# Changing a nanobody, round by round, against an Alcanivorax glutaredoxin domain-containing protein

The starting design was a nanobody (VHH) modelled against a glutaredoxin domain-containing protein from Alcanivorax. All structures and outcomes here were computed rather than measured, so any statement about binding is a prediction.

Target sequence, possibly one domain of the full protein: MKRLVTKWKRWFQGSDSPALGRSPAQQRTLDQAGENLTLFFFPSCPFCRKVLREIEHMQLTIECRNIRQDVGARDALKAGGGRTTVPCLLISEGEQVQWLYESSDIVRFLRAWSASVLSG

Starting nanobody: QVQLQESGGGLVQSGGSLRLSCAASRNSFSVMDFGWYRQAPGNQRELVASISILFRTNYVDSVKGRFTISRDIAENTVYLQMNSLNPEDTAVYYCKGRDPTLSPPVDYWGKGTQVTVSS

The predicted pose of the binder on its target:
């Protein structure tokens, strides 16, 4: 699933990368920071698609786990987040683990998070 | 607007522990940076600890190793775990949130919670 988002970013965003105002070094920094994020989803979920469109638009590289194809993902989501609802963003920073539900909250987080990564 | 409410303050003996909580309205929590400040009588309000949206933490030297700031995005809450308290930690503790997504960025303050450490 990461491959699909990355592929769409480059292919879909042909000349749009200059419109985001990112250097290649900034994009590498963002991609590396994105390794701390995991999206739990399933493809037919409209709220998940909202988050996936934002990930693509912002050219983020984030691991995505399909809870309908990956029983391990569904079990991890329930055990860690407490619910099997999607979308859910897992945020893993060192020993700190956070489970963020609600597509609108996830989108707002990703926007602020990416801006913070690039400014810092 | 964002509302911040601190809790968990109180009276504790020297050497004791307290955990402060700062609950925020959920509409802005996930995008904000947070800090704990304190103000003792006759002093200016001073930063104690901060945590960014990236979970980067900073502490003033006087609390390093004793205090730990953390955040729980799902609960819209910032915490300050205070261990090995001494009377010099006595102050009103304030939660501050900063929303950098606004132009200009906006700061929000809680009403404060009293921490009193007896000798």
């Amino acid at each position: 699933m990461k491959r699909l988002v990355t592929k769409w970013k480059r292919w879909f965003q042909g000349s749009d990368s200059p419109a985001l105002g990112r250097s290649p070094a900034q994009q590498r920094t963002l991609d590396q920071a994105g390794e701390n994020l995991t999206l739990f989803f399933f493809p037919s979920c409209p709220f998940c698609r909202k988050v996936l469109r934002e990930i693509e638009h912002m050219q983020l590289t984030i691991e995505c786990r399909n809870i309908r194809q990956d029983v391990g993902a569904r079990d991890a989501l329930k055990a860690g987040g407490g619910r099997t609802t999607v979308p859910c963003l897992l945020i893993s920073e060192g020993e700190q683990v956070q489970w963020l539900y609600e597509s609108s909250d996830i989108v707002r987080f990703l926007r602020a998070w990416s801006a913070s990564v690039l400014s810092g | 607007q964002v509302q911040l409410q601190e809790s968990g303050g109180g009276l504790v003996q020297s050497g004791g522990s307290l955990r402060l909580s700062c609950a925020a309205s959920r509409n802005s929590f996930s995008v904000m940076d947070f800090g704990w400040y304190r103000q003792a009588p006759g002093n200016q309000r001073e930063l104690v600890a901060s945590i960014s949206i990236l979970f980067r933490t900073n502490y003033v030297d006087s609390v390093k190793g004793r205090f730990t700031i953390s955040r729980d995005i799902a609960e819209n809450t910032v915490y300050l775990q205070m261990n090995s308290l001494n009377p010099e930690d006595t102050a009103v503790y304030y939660c501050k949130g900063r929303d950098p997504t606004l132009s200009p960025p906006v700061d929000y303050w809680g009403k404060g919670t009293q921490v009193t450490v007896s000798s």

Residues are numbered sequentially along each chain, not by an antibody scheme.

The nanobody sat across a helix and the neighbouring strands of the target. In its CDR2, Ile53 rested on the target's helical Phe109, Ala112 and Trp113, and Leu54 on Trp113, Ser116 and Val117. Next to them, Phe55 lay over the target's strand residues Ile91, Glu93, Gln96 and Gln98. Framework residues Arg71 and Ile73 made backbone hydrogen bonds to the target's Gln98, and Ile73 also touched its Leu100.

In CDR1, Arg26 formed a salt bridge with the target's Asp105, Asn27 made a backbone hydrogen bond to its Arg108, and Val31 leaned on its Arg108 and Ala112. CDR3 contributed Thr101, also against the target's Ala112.

In each round, a script changed the baseline, meaning the best nanobody so far, and the variant was compared with that baseline.

## Round 1: I53H

I53H scored far below the baseline. Ile53 had fitted against the target's Phe109, Ala112 and Trp113, whereas the histidine variant could not be placed on the target with confidence. A flat, polar ring is probably a poor substitute for a branched hydrocarbon on this nonpolar patch. The change was dropped.

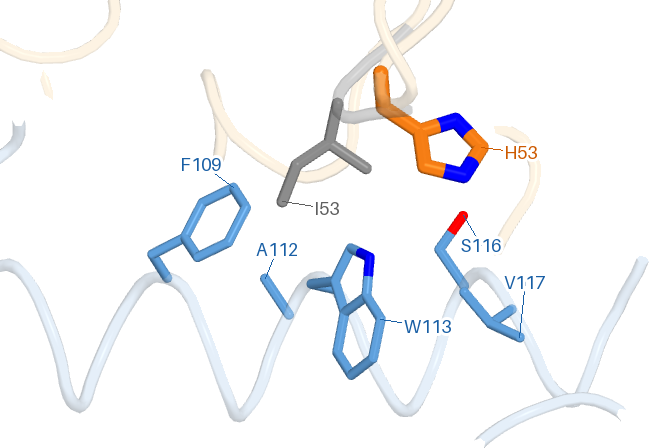
I53H near the target's Phe109, Ala112 and Trp113, with the old side chain in gray, the new one in orange and target residues in blue. Each close-up shows one of several predicted models, with close polar atoms joined by dashes; the text counts only contacts that most of the models share.

## Round 2: L54I

L54I was predicted to be harmful. Leu54 had met the target's Trp113, Ser116 and Val117, and with isoleucine no reliable pose emerged. The two side chains are equally large, but isoleucine branches closer to the backbone, which may have been awkward in this design. Leucine stayed.

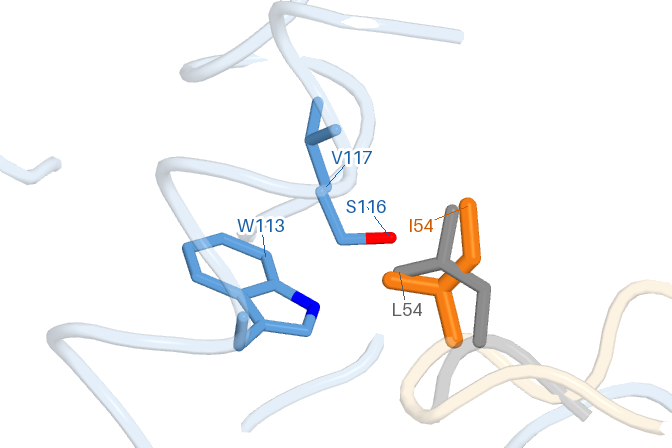
L54I beside the target's Trp113, Ser116 and Val117.

## Round 3: S30K and F55V

Together, S30K and F55V scored below the baseline. Ser30 in CDR1 had only grazed the target's Asp105 and Phe109, while Phe55 had covered its Ile91, Glu93, Gln96 and Gln98. The variant's placement was uncertain. Valine offers much less surface than phenylalanine, and lysine brings length and charge, so either could have been responsible. Neither was kept.

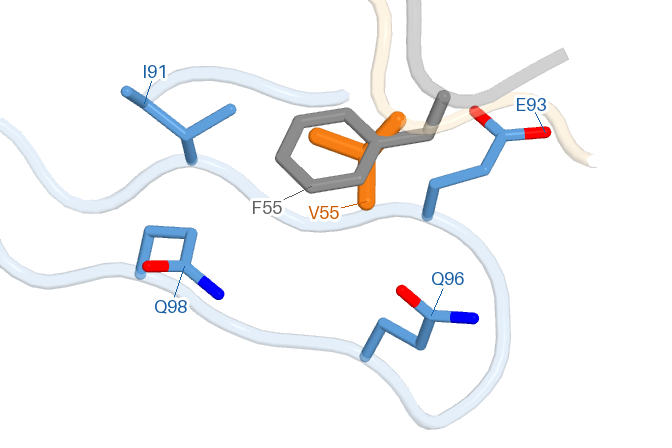
F55V with the target's Ile91, Glu93, Gln96 and Gln98.

## Round 4: V31L and L54N

The pair V31L and L54N was predicted to be harmless, scoring about level with the baseline. Leu31 kept valine's contacts with the target's Arg108 and Ala112 and also reached Phe109. Polar Asn54 gave up leucine's close packing and only brushed the target's Glu93, Trp113 and Val117.

Elsewhere, the target's Ser116 gained a hydrogen bond from the nanobody's Asp33 and packing from its Ile53 and Pro100, while Asn27 lost its bond to the target's Arg108. Gains and losses may have cancelled. The baseline was unchanged.

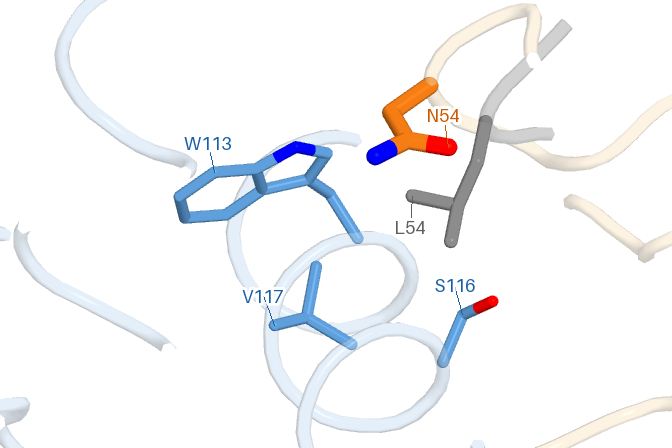
L54N near the target's Trp113, Ser116 and Val117.

## Round 5: R56L

With R56L, the design scored below the baseline. Arg56 in CDR2 had made only glancing contact with Gly120, the target's last residue, yet the leucine variant had no dependable pose. So light a contact does not explain the result, though a hydrophobic side chain may be unwelcome at the edge of the interface. Arginine was retained.

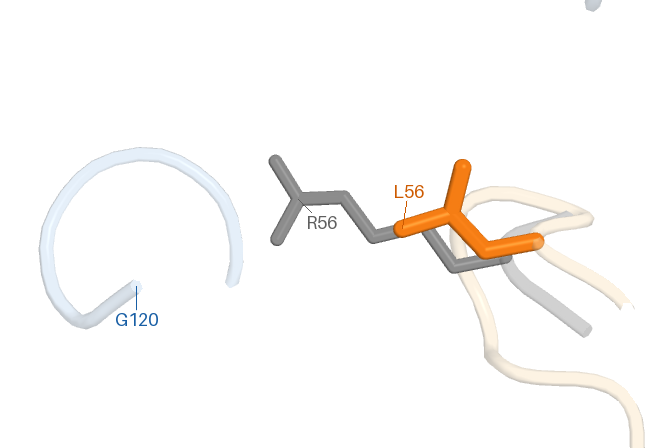
R56L with the target's Gly120.

## Round 6: R26K and F29N

R26K and F29N, both in CDR1, were together predicted to be helpful. Arg26 had paired with the target's Asp105, but Lys26 held no lasting contact. Phe29 had made no stable contact, and Asn29 lightly touched the target's Arg108. The nanobody's Ile73 gained packing on the target's Ile91, while Asn27 lost its bond to the target's Arg108 and Val31 left its Ala112.

These contacts do not account for the gain, and neither change can take the credit alone. The salt bridge, at least, appeared dispensable. Both changes entered the baseline.

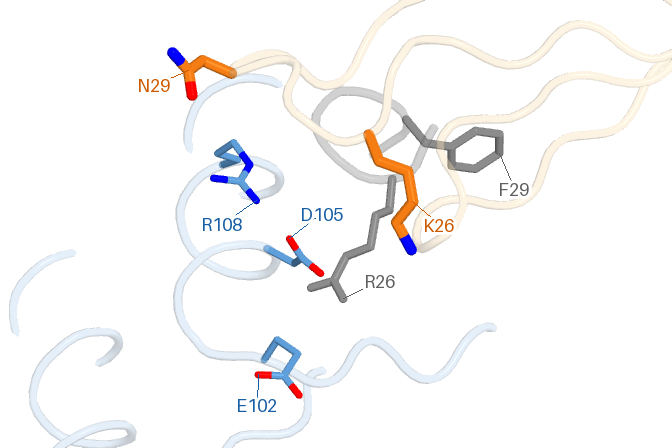
R26K and F29N near the target's Glu102, Asp105 and Arg108.

## Round 7: F55S

F55S scored below the new baseline. Phe55 had spanned the target's Glu93, Gln96 and Gln98, and serine reached only Glu93. Although those residues are polar, their side chains contain carbon stretches on which a ring can lie. Serine was probably too small to cover them, and it was discarded.

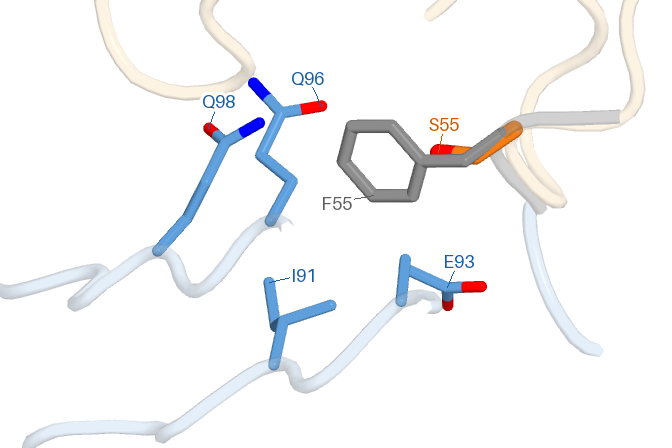
F55S over the target's Ile91, Glu93, Gln96 and Gln98.

## Round 8: L54I

Tried on the updated baseline, L54I was predicted to be harmless. Isoleucine touched the target's Trp113 and Val117, just as leucine had. The nanobody's Asn29 gained a hydrogen bond to the target's Asp105, and Phe55 gained packing on its Ile91, with no net benefit. The contrast with round 2 suggests that a change's effect depends on the rest of the design. Leucine remained.

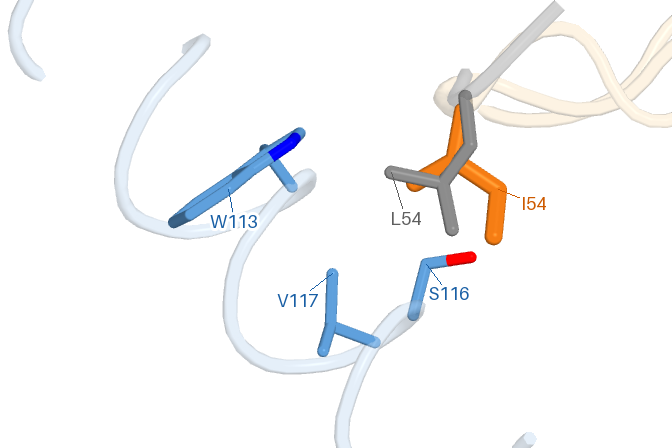
L54I against the target's Trp113, Ser116 and Val117.

## Round 9: L54F

L54F was predicted to be very harmful. Leucine had sat against the target's Trp113 and Val117, but the phenylalanine variant found no convincing placement. An aromatic ring can pair well with tryptophan, yet here it may have been too bulky or rigid for the space. The change was set aside.

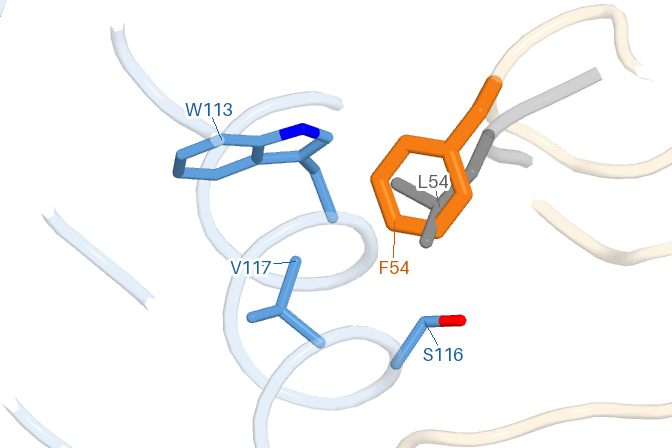
L54F next to the target's Trp113, Ser116 and Val117.

## Round 10: M32F

M32F scored above the baseline. Neither methionine nor phenylalanine at this CDR1 position made persistent contact with the target, so the contacts offer no explanation. One possibility is that the stiffer ring supported the loop from within the nanobody. Phe32 was carried forward.

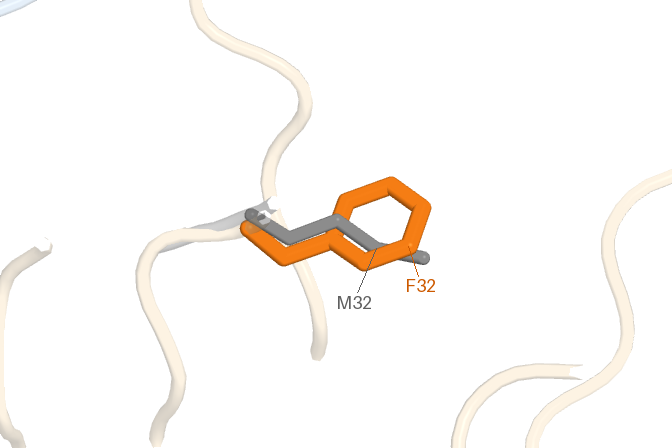
M32F, with no target residue close enough to be drawn.

## Round 11: F55P

The F55P variant scored far below the baseline. Phenylalanine had lain on the target's Glu93, Gln96 and Gln98, while proline touched Ile91, Glu93 and Gln96, missing Gln98. Proline also restricts the backbone and lacks an amide hydrogen, so it may have strained CDR2 as well as removing the broad aromatic face. Phe55 stayed.

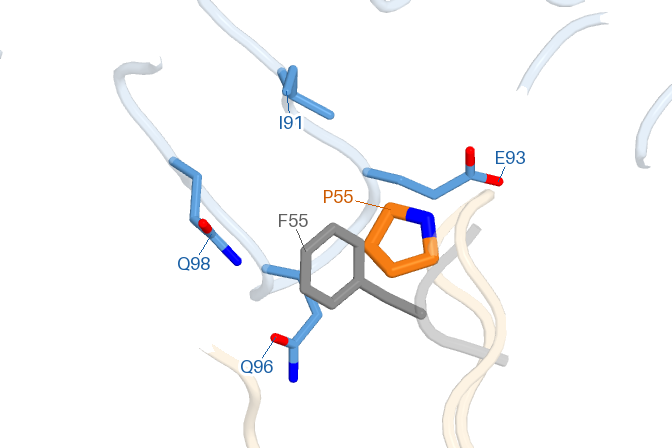
F55P with the target's Ile91, Glu93, Gln96 and Gln98.

## Round 12: D33E

D33E was predicted to be very helpful. Asp33 in CDR1 had scarcely reached the target's Ser116, whereas Glu33 formed a hydrogen bond with it. Glutamate carries the same charge on a side chain one carbon longer, and that reach probably made the bond easier to form.

The nanobody's Leu54 also gained packing on the target's Asn36, Glu93 and Phe109, while Ile73 lost its contact with the target's Leu100. The benefit may therefore have included a better seating of CDR2. Glu33 joined the baseline.

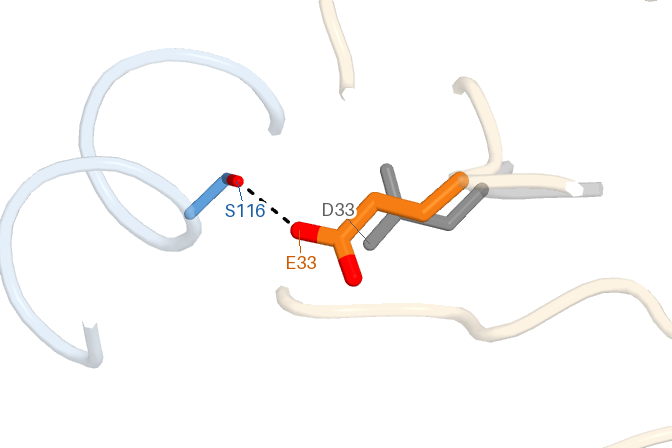
D33E beside the target's Ser116.

## Round 13: S30F

S30F scored far below the baseline. Serine had just skimmed the target's Arg108 and Ala112, and phenylalanine pressed on its Leu100, Asp105, Arg108 and Phe109. The nanobody's Ile53, Leu54 and Ile73 picked up packing too.

However, three CDR1 interactions disappeared: Ser28's backbone bond to the target's Arg108, Val31's packing on its Phe109, and Glu33's bond to its Ser116. The ring seems to have made room for itself by displacing the loop, at a cost the new contacts did not repay. Serine was kept.

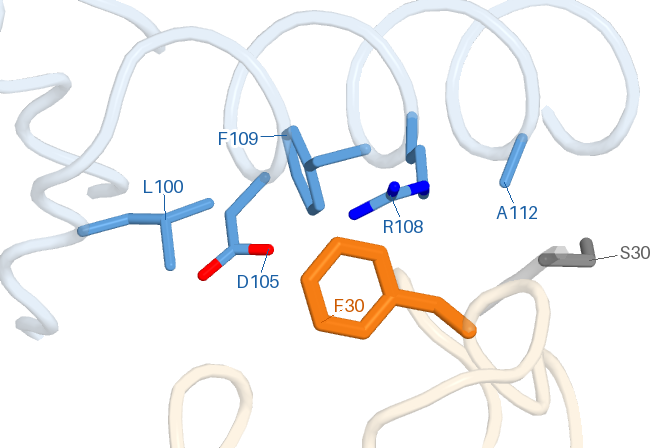
S30F among the target's Leu100, Asp105, Arg108, Phe109 and Ala112.

## Round 14: N29F

N29F, which restored the starting residue, was predicted to be very harmful. Asn29 had only a faint contact with the target's Arg108, but with phenylalanine the complex could not be modelled confidently. The reason may lie in the shape of CDR1 rather than in that contact. This hinted that F29N had contributed in round 6, although the design had changed since then. Asparagine stayed.

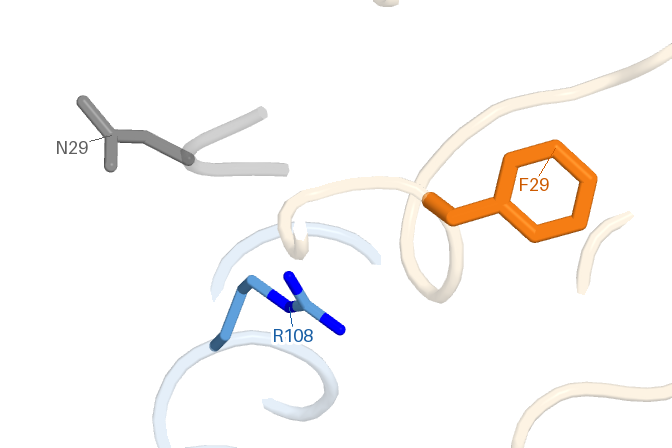
N29F near the target's Arg108, with the variant laid onto the earlier design's pose.

## Round 15: F55H

With F55H, the design scored far below the baseline. Phe55 had covered the target's Ile91, Glu93, Gln96 and Gln98, with a backbone hydrogen bond to Glu93. Histidine kept the two glutamines and hydrogen-bonded to Gln98, but lost Ile91 and Glu93.

The nanobody's Ser28 also lost its bond to the target's Arg108, and Leu54 left the target's Asn36 and Phe109, though Ile53, Arg56 and Ile73 gained packing. A smaller, more polar ring apparently could not stand in for phenylalanine, even with a new hydrogen bond. It was not adopted.

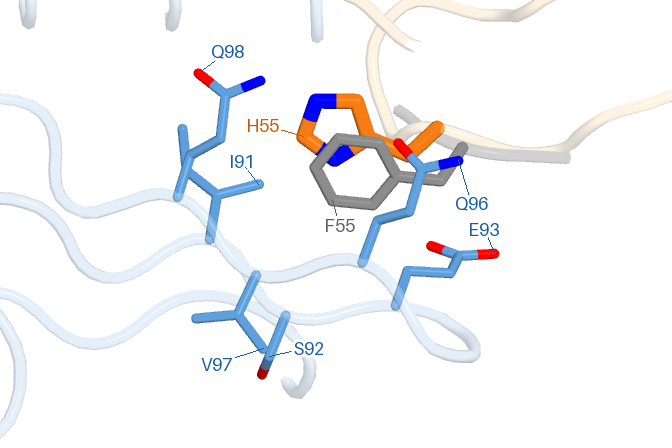
F55H over the target's Ile91, Glu93, Gln96 and Gln98.

## Round 16: F55I

F55I was predicted to be very harmful. Isoleucine preserved the backbone bond to the target's Glu93 and the packing on Glu93 and Gln96, but missed Ile91 and Gln98. New contacts from the nanobody's Arg56, Ile73 and Ala74 did not compensate. Hydrophobicity alone seemed insufficient without the ring's breadth, and the baseline stood.

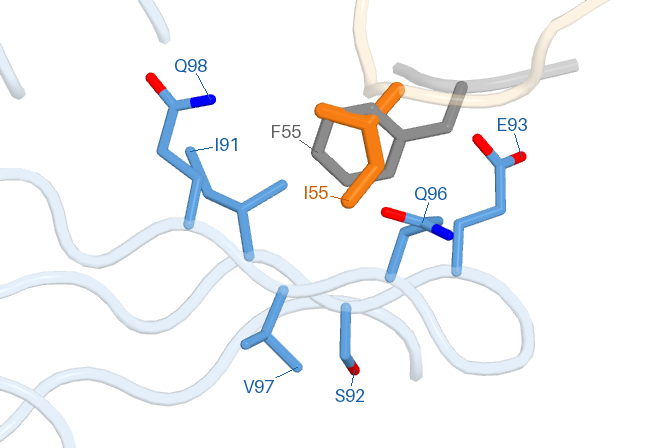
F55I against the target's Ile91, Glu93, Gln96 and Gln98.

## The best design

The best design was the one from round 12, carrying R26K, F29N, M32F and D33E. It scored far above the starting nanobody, and its interface was predicted with confidence.

Final nanobody: QVQLQESGGGLVQSGGSLRLSCAASKNSNSVFEFGWYRQAPGNQRELVASISILFRTNYVDSVKGRFTISRDIAENTVYLQMNSLNPEDTAVYYCKGRDPTLSPPVDYWGKGTQVTVSS

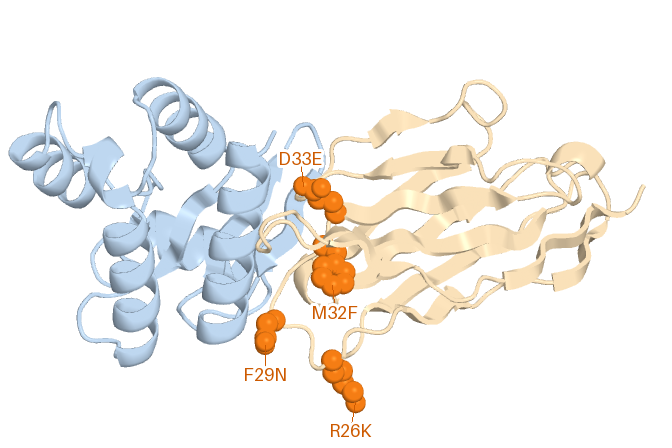
The whole final complex, with the target in pale blue, the nanobody in pale orange and the side chains that differ from the start as orange spheres.

## What this target wants from a binder

The predictions favored nonpolar packing on the target's helix, with Ile53 on Ala112, Trp113 and Ser116, and Leu54 on Phe109 and Trp113 and reaching Asn36 and Glu93. The nanobody's Val31, Pro100 and Thr101 added to this cover. Position 54 did best with leucine, tolerating isoleucine in one background and asparagine alongside V31L.

Over the target's strands, the predictions favored the broad ring of Phe55, since every variant that replaced it scored below its baseline. Around it, the nanobody's Arg56 formed a salt bridge and a backbone bond with the target's Glu93, while Arg71 and Ile73 made backbone bonds to its Gln98.

In CDR1, the predictions favored a glutamate at 33 to reach the target's Ser116, asparagine at 29, phenylalanine at 32, and a small serine at 30, in a loop whose Ser28 bonded to the target's Arg108. They argued against histidine at 53, leucine at 56, phenylalanine at 29, 30 or 54, and extra packing that came at the expense of CDR1's hydrogen bonds.